# Changing a minibinder against a Bacteroidales protein

The target is the ABC-three component systems C-terminal domain-containing protein from Bacteroidales.

Target sequence: MGVSIRDAEVTNGGKLVGGDDNSVHIKTETHNHPVTQTKLSVLFDSLKRKFEQEEQTDCISEELKFYQTDRDTIGLEQKLKDGDLEYLFEDASLLKEAYARKLYRYQLYEPAQEIHTYILGIICNKFRWLIYPLIKKSTPQEEIARLISSEIIDPIMKIIMEQGCNDIMGLTYRDIEGMIYFLTGRCHIKWKL

Starting binder: MNFESLDFTKEQLQSMYRGAQRLRRSRRRAAASGTGASPEEQARREAWLDAYEDFILDEYARL

This is the structural model for those sequences.
Amino acid sequence: MGVSIRDAEVTNGGKLVGGDDNSVHIKTETHNHPVTQTKLSVLFDSLKRKFEQEEQTDCISEELKFYQTDRDTIGLEQKLKDGDLEYLFEDASLLKEAYARKLYRYQLYEPAQEIHTYILGIICNKFRWLIYPLIKKSTPQEEIARLISSEIIDPIMKIIMEQGCNDIMGLTYRDIEGMIYFLTGRCHIKWKL
Amino acid sequence: MNFESLDFTKEQLQSMYRGAQRLRRSRRRAAASGTGASPEEQARREAWLDAYEDFILDEYARL
Repeated sequence: MGVSIRDAEVTNGGKLVGGDDNSVHIKTETHNHPVTQTKLSVLFDSLKRKFEQEEQTDCISEELKFYQTDRDTIGLEQKLKDGDLEYLFEDASLLKEAYARKLYRYQLYEPAQEIHTYILGIICNKFRWLIYPLIKKSTPQEEIARLISSEIIDPIMKIIMEQGCNDIMGLTYRDIEGMIYFLTGRCHIKWKL
Repeated sequence: MNFESLDFTKEQLQSMYRGAQRLRRSRRRAAASGTGASPEEQARREAWLDAYEDFILDEYARL
């Protein structure tokens, strides 16, 4: 008898709270479902443990490799120039490199792969759905910068400060900005449409 | 402007290099068993490993 994990999770929920009939408890609705929630705090704790034990992976996730792959070869300087942000290049290059060194140091540990992929994904998603429409309608650069700070950098840092008590990578505001330039240089995000 | 430098120790770079070599062996075993990706994807994975090893060796040379 083949029972999928999904089917077993659904069919074994009845004993949870007295009286299955009187309510669908959250556990009953996902009763016997694997309730797997990957929170950043769990990932940060796991990274610390695996790093201290030298428990490296022999696999790099395809998602992390995707972000590390250049989608075009024009590079960070030209990407910024296209967006009239050439004046930022020297600082952006330094921040990008500082972030990349943290990535390379920890990426052989599976929890670090998940943390980086999660945050890089948030940045790309917010550029796509928040920043690109503003660029398209020629929003002033100072307003775009303020929104990047308030809607991308600050919320990510809030999550890290709340969940990264054991963050051995020491992710800071500078690192989140560095991630933006890392993605810019590899052409995963744009500053001109 | 001065930014914090991430200095690697010799031991860290050696650990990273051993890890990179382990990744290359694992990928080549998968390719040999017929469970590997397409030739194009395999080439991209080799290029990724080459770039990572180059980074490690460059940092080691700076020690």

All structures and binding outcomes are predicted and scored by computer, not measured.

## Step 1

What follows from changing the binder's leucine 6 to glycine and tyrosine 52 to phenylalanine?

Predicted affinity decreases, so the start remains the working design. Loop residue 6 leaves target Lys102, and the binder docks differently. In helix 2, residue 52 loses its packing and its hydrogen bond to the target's Tyr104 backbone, plausibly because phenylalanine lacks the hydroxyl.

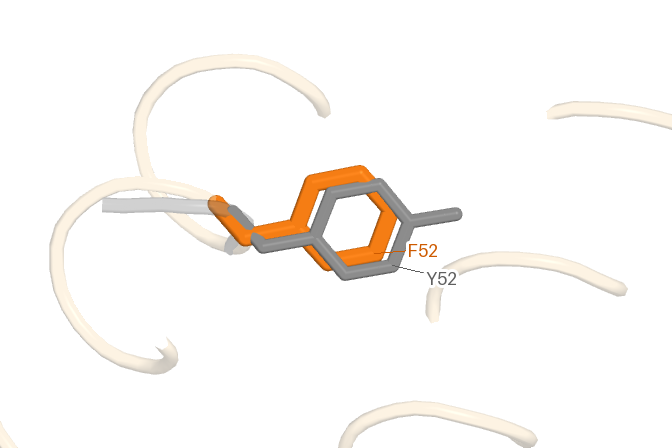
Tyrosine 52 to phenylalanine, overlaid on the new pose, with old side chain gray, new orange and no target residues (otherwise blue) nearby. Each close-up shows one of several predicted models, with close polar atoms joined by dashes; only those that persist from model to model count as bonds in the text.

## Step 2

How does the binder fare with phenylalanine 8 to alanine, arginine 22 to serine and tryptophan 48 to phenylalanine?

It is far inferior by the score and cannot be placed reliably. The smaller side chains may sacrifice Phe8's packing against target Arg101 and Arg105, and the hydrogen bonds from Arg22 and Trp48 to target Gln56 and Gln68, respectively.

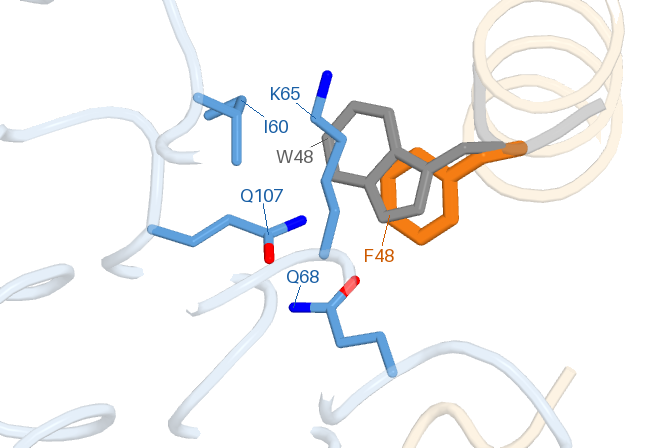
Tryptophan 48 to phenylalanine, overlaid near target Ile60, Lys65, Gln68 and Gln107.

## Step 3

What about serine 15 to glutamine, phenylalanine 55 to leucine and glutamate 59 to alanine?

These are predicted to weaken binding greatly, leaving the docking uncertain. Ser15 originally hydrogen-bonds to target Gln56, Phe55 lies against target Tyr104, and Glu59 pairs with target Arg101. Disturbing any of these could matter.

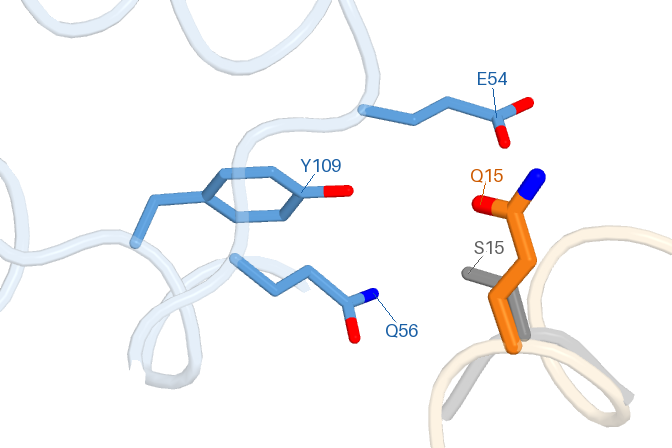
Serine 15 to glutamine, overlaid near target Glu54, Gln56 and Tyr109.

## Step 4

What comes of leucine 6 to glutamate with methionine 16 to tryptophan?

Predicted affinity decreases sharply, and no dependable complex emerges. Leu6 had touched target Lys102, while Met16 in helix 1 sits against target Tyr104 and Arg105, where tryptophan may be too bulky.

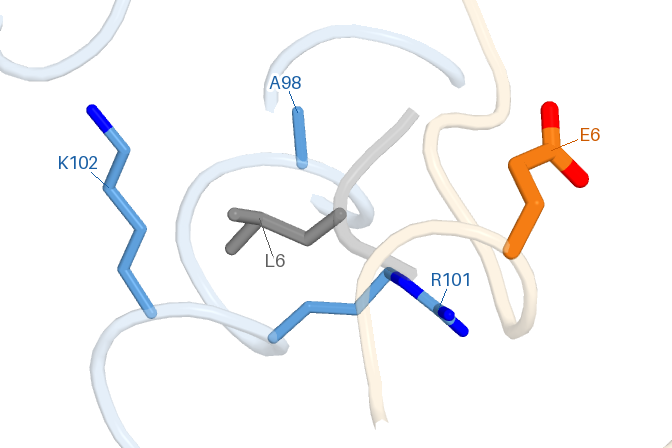
Leucine 6 to glutamate, overlaid near target Ala98, Arg101 and Lys102.

## Step 5

What is the effect of glutamine 12 to aspartate, glycine 19 to glutamine and arginine 62 to lysine?

The set is predicted to strengthen binding and enters the working design. In helix 1, Asp12 turns a marginal contact with target Arg105 into a salt bridge. Where glycine only grazed the surface, Gln19 rests against target Gln56 and Tyr109, hydrogen-bonding to Gln56 and the Arg105 backbone. Residue 62 no longer sits by target Arg101, perhaps easing repulsion.

The binder also shifts: Glu4 gains a salt bridge to target Lys96, while Ser15 loses its bond to target Gln56. No single change can be credited.

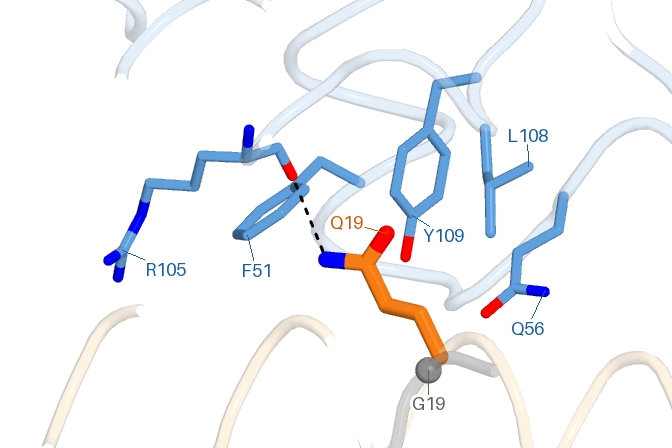
Glycine 19 to glutamine, overlaid near target Gln56, Arg105 and Tyr109.

## Step 6

How do serine 5 to arginine, arginine 45 to alanine and phenylalanine 55 to lysine perform?

They are predicted to be strongly deleterious. Arg5 brings positive charge near target Arg101, and Ala45 gives up helix 2's salt bridge to target Asp58. Lys55 still meets target Tyr104, but the binder shifts and Glu4 parts from target Lys96.

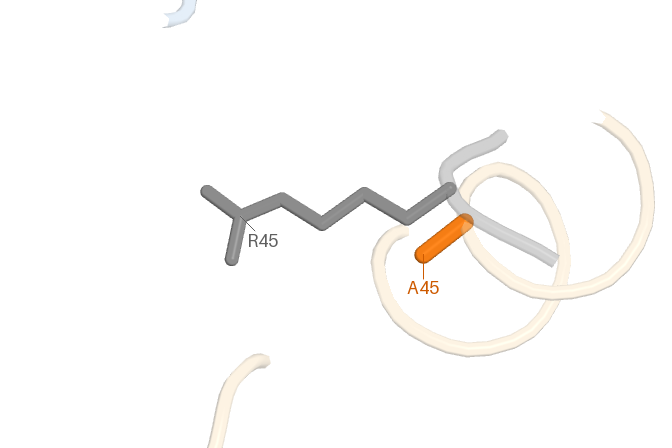
Arginine 45 to alanine, overlaid with no target residue close enough to draw.

## Step 7

What happens with aspartate 12 to phenylalanine and serine 33 to alanine?

The variant is far inferior by the score, with no trustworthy placement. Ser33 has no stable contact, so losing Asp12's charge pairing with target Arg105 is the likelier cause.

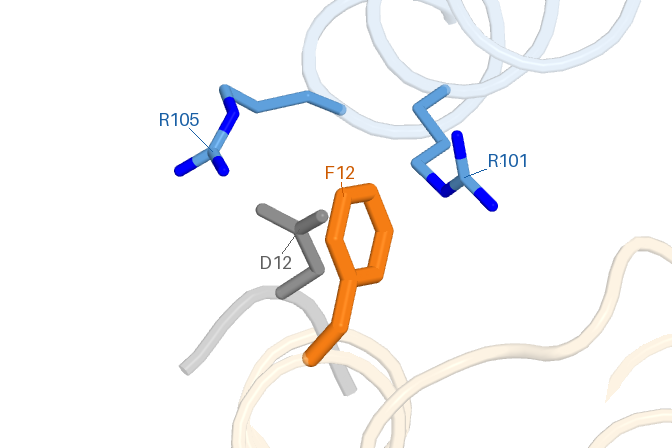
Aspartate 12 to phenylalanine beside target Arg101 and Arg105.

## Step 8

Where do arginine 27 to tyrosine and arginine 45 to asparagine lead?

Predicted affinity decreases steeply, and the docking is unresolved. These arginines, one on each helix, both form salt bridges with target Asp58, which neutral replacements cannot reproduce.

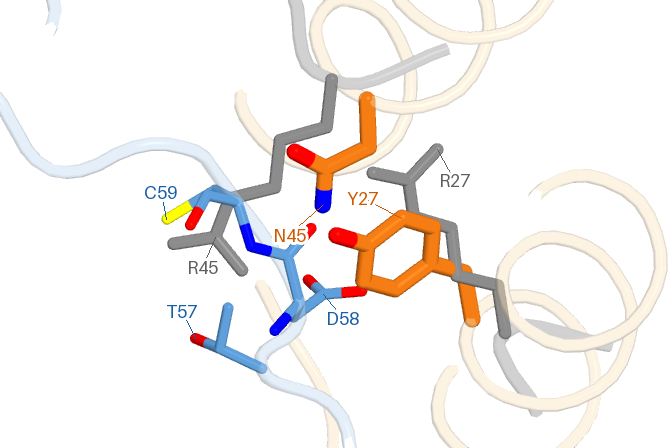
Arginine 27 to tyrosine and arginine 45 to asparagine, overlaid near target Thr57, Asp58 and Cys59.

## Step 9

What results from leucine 6 to glycine with alanine 20 to threonine?

This variant is superior by the score and becomes the working design. Residue 6 gives up its packing on the target helix around Arg101, and Tyr52 loses some contact, but Glu4 settles against target Ala100, Tyr104 and Phe182. Thr20, like alanine, only brushes target Leu108.

Glycine's flexibility may help the loop settle, though its effect is not isolated. It also appears in the inferior step 1 variant, so the accompanying change or the surrounding design probably matters.

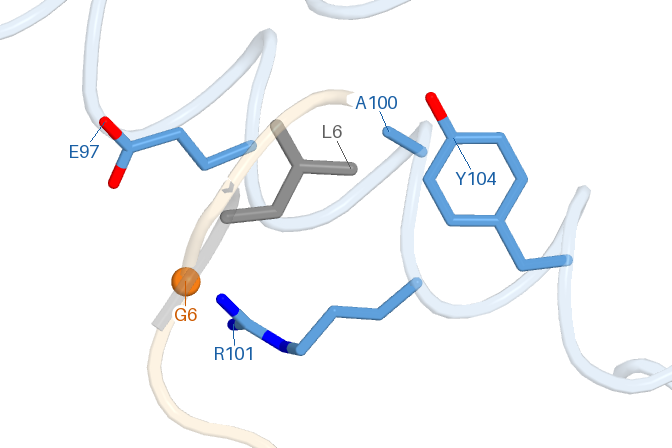
Leucine 6 to glycine beside target Glu97, Ala100, Arg101 and Tyr104.

## Step 10

How about aspartate 7 to asparagine, leucine 23 to phenylalanine and phenylalanine 55 to tyrosine?

The combination is predicted to weaken binding greatly. Residues 7 and 55 keep their contacts, while Phe23 in helix 1 spreads beyond target Asp58 to Thr57, Cys59 and Leu108. Binder Arg27 loses its bonds to Asp58, possibly displaced by the ring.

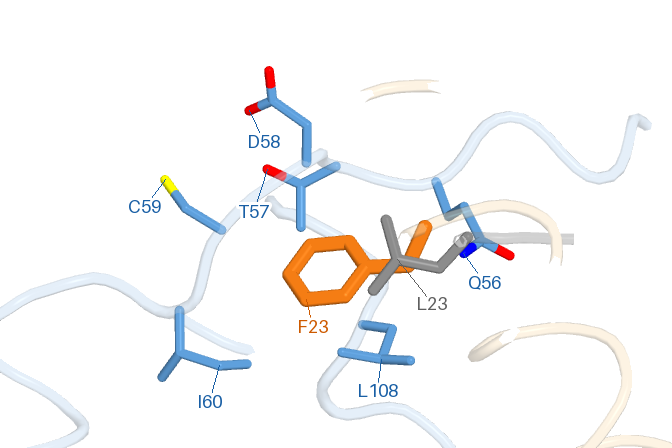
Leucine 23 to phenylalanine beside target Thr57, Asp58, Cys59 and Leu108.

## Step 11

What do glutamate 4 to methionine, glutamine 19 to valine and arginine 22 to glutamate do?

They are predicted to be highly deleterious, leaving no credible arrangement. Methionine cannot replace Glu4's salt bridges to target Lys96 and Arg186, and valine lacks Gln19's hydrogen-bonding amide. Glu22 may repel target Glu54, the arginine's former partner.

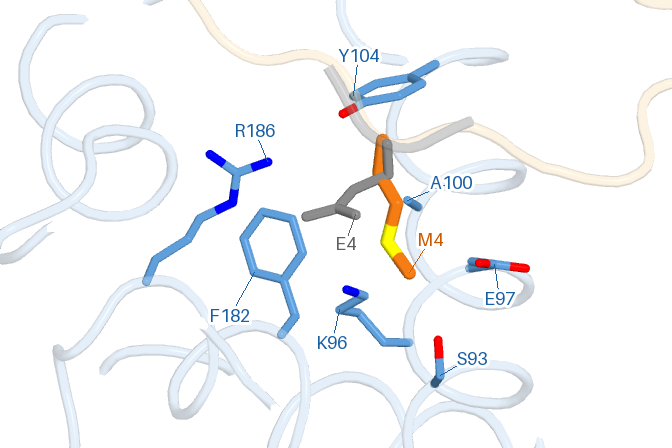
Glutamate 4 to methionine, overlaid near target Lys96, Tyr104, Phe182 and Arg186.

## Step 12

What is the outcome of phenylalanine 8 to methionine, aspartate 12 to glutamate and glutamine 19 to asparagine?

Predicted affinity decreases greatly, and the binder's position becomes uncertain. Residues 12 and 19 keep their chemistry but change length, so reach toward target Arg105 may matter. Losing the Phe8 ring against target Arg101 and Tyr104 could also contribute.

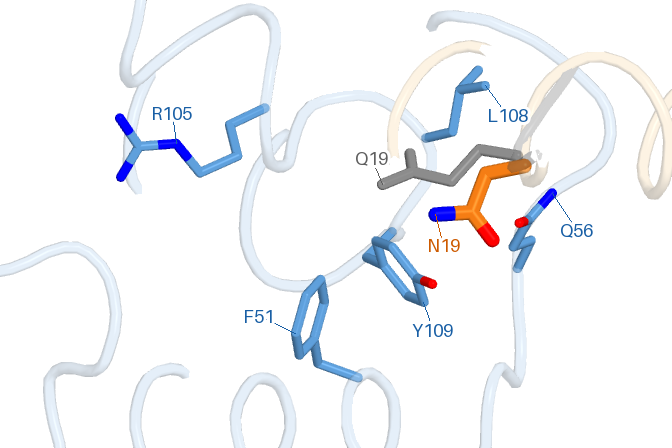
Glutamine 19 to asparagine, overlaid near target Gln56, Arg105 and Tyr109.

## Step 13

How does arginine 27 to glutamine with arginine 45 to asparagine compare?

By the score, it is far inferior. Gln27 keeps a hydrogen bond to the target's Asp58 backbone, and Asn45 gains one to target Lys65. Both salt bridges to Asp58 vanish, however, suggesting that hydrogen bonds cannot replace charge here.

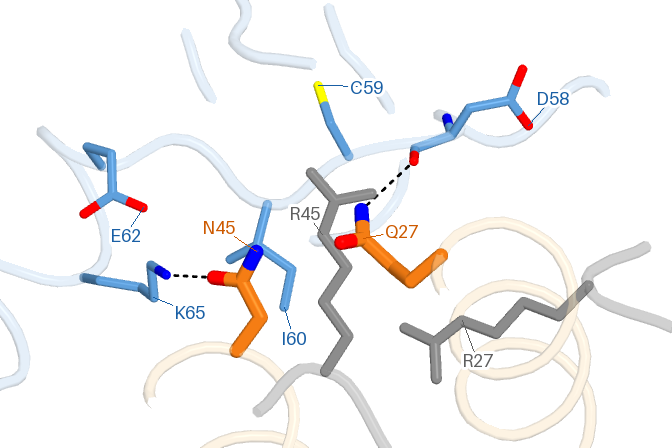
Arginine 27 to glutamine and arginine 45 to asparagine beside target Asp58, Cys59 and Lys65.

## Step 14

What follows from phenylalanine 3 to glutamine, aspartate 7 to glutamate and arginine 27 to glutamine?

Binding is predicted to weaken sharply. The binder docks differently, with loop residue 3 leaving target Tyr104 for Met169 and Gly170. Glu7 finds no lasting partner and Gln27 loses target Asp58, so two separate anchors appear to be gone.

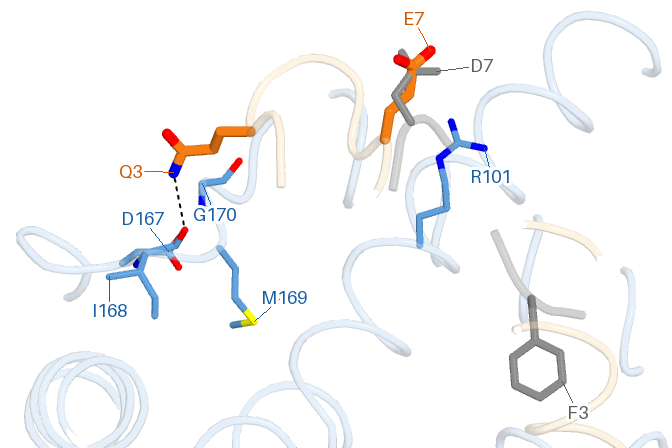
Phenylalanine 3 to glutamine and aspartate 7 to glutamate, overlaid near target Arg101, Met169 and Gly170.

## Step 15

What about phenylalanine 3 to glycine and arginine 22 to histidine?

The pair is predicted to be severely deleterious, with no reliable docking. Glycine removes a ring that lies against target Tyr104. Histidine, shorter and mostly neutral, probably cannot maintain Arg22's bonds to target Glu54 and Gln56.

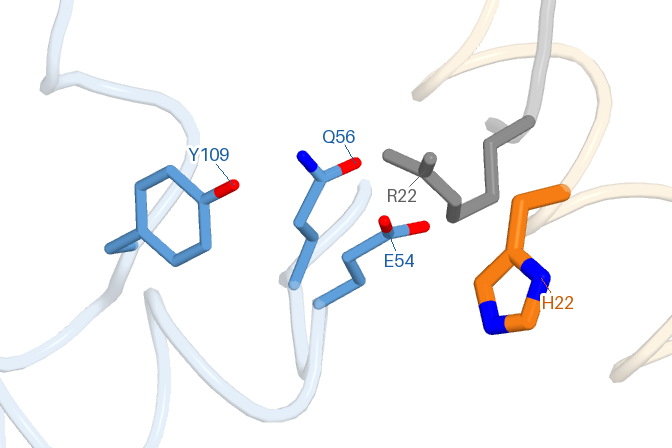
Arginine 22 to histidine beside target Glu54, Gln56 and Tyr109.

## Step 16

How do glutamine 19 to methionine and phenylalanine 55 to arginine fare?

They are far inferior by the score, and the complex is poorly defined. Methionine cannot supply Gln19's hydrogen bond to the target's Arg105 backbone, while arginine may suit the positively charged surroundings of target Tyr104 poorly.

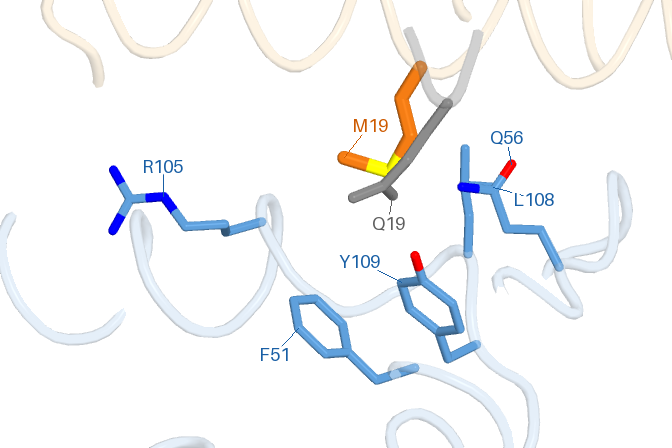
Glutamine 19 to methionine beside target Gln56, Arg105 and Tyr109.

## What the predictions favor

The best design comes from step 9 and is far superior to the start by the score. It carries Asp12, Gln19 and Lys62 from step 5, plus Gly6 and Thr20.

Final binder: MNFESGDFTKEDLQSMYRQTQRLRRSRRRAAASGTGASPEEQARREAWLDAYEDFILDEYAKL

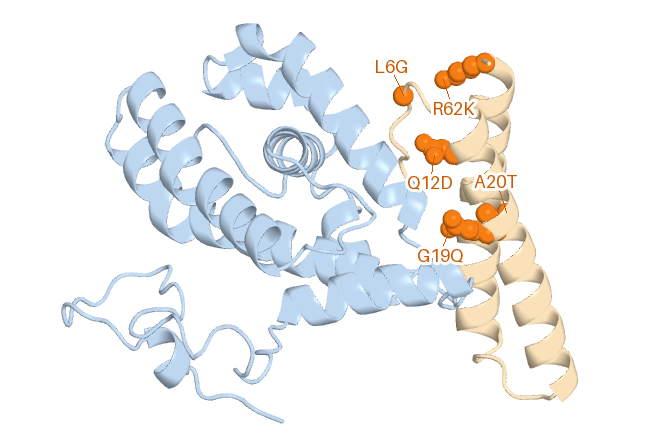
The final complex, with the target pale blue, the binder pale orange and changed side chains as orange spheres.

Because changes come in groups, each position's preference is an inference. The predictions favor matched charges: acidic binder residues at 4, facing target Lys96 and Arg186, and at 12, facing target Arg105. They also favor arginines at 22, facing target Glu54, and at 27 and 45, facing target Asp58.

Around target Tyr104, they favor nonpolar packing from binder Phe3, Phe8, Met16 and Phe55, with Trp48 against target Ile60, Gln107 and Leu108. Binder Gln19 and Tyr52 supply polar tips that reach the target's backbone.

The predictions argue against neutralizing or reversing the paired charges, removing those rings or polar tips, adding bulk at binder positions 16 or 23, and placing positive charge near target Arg101.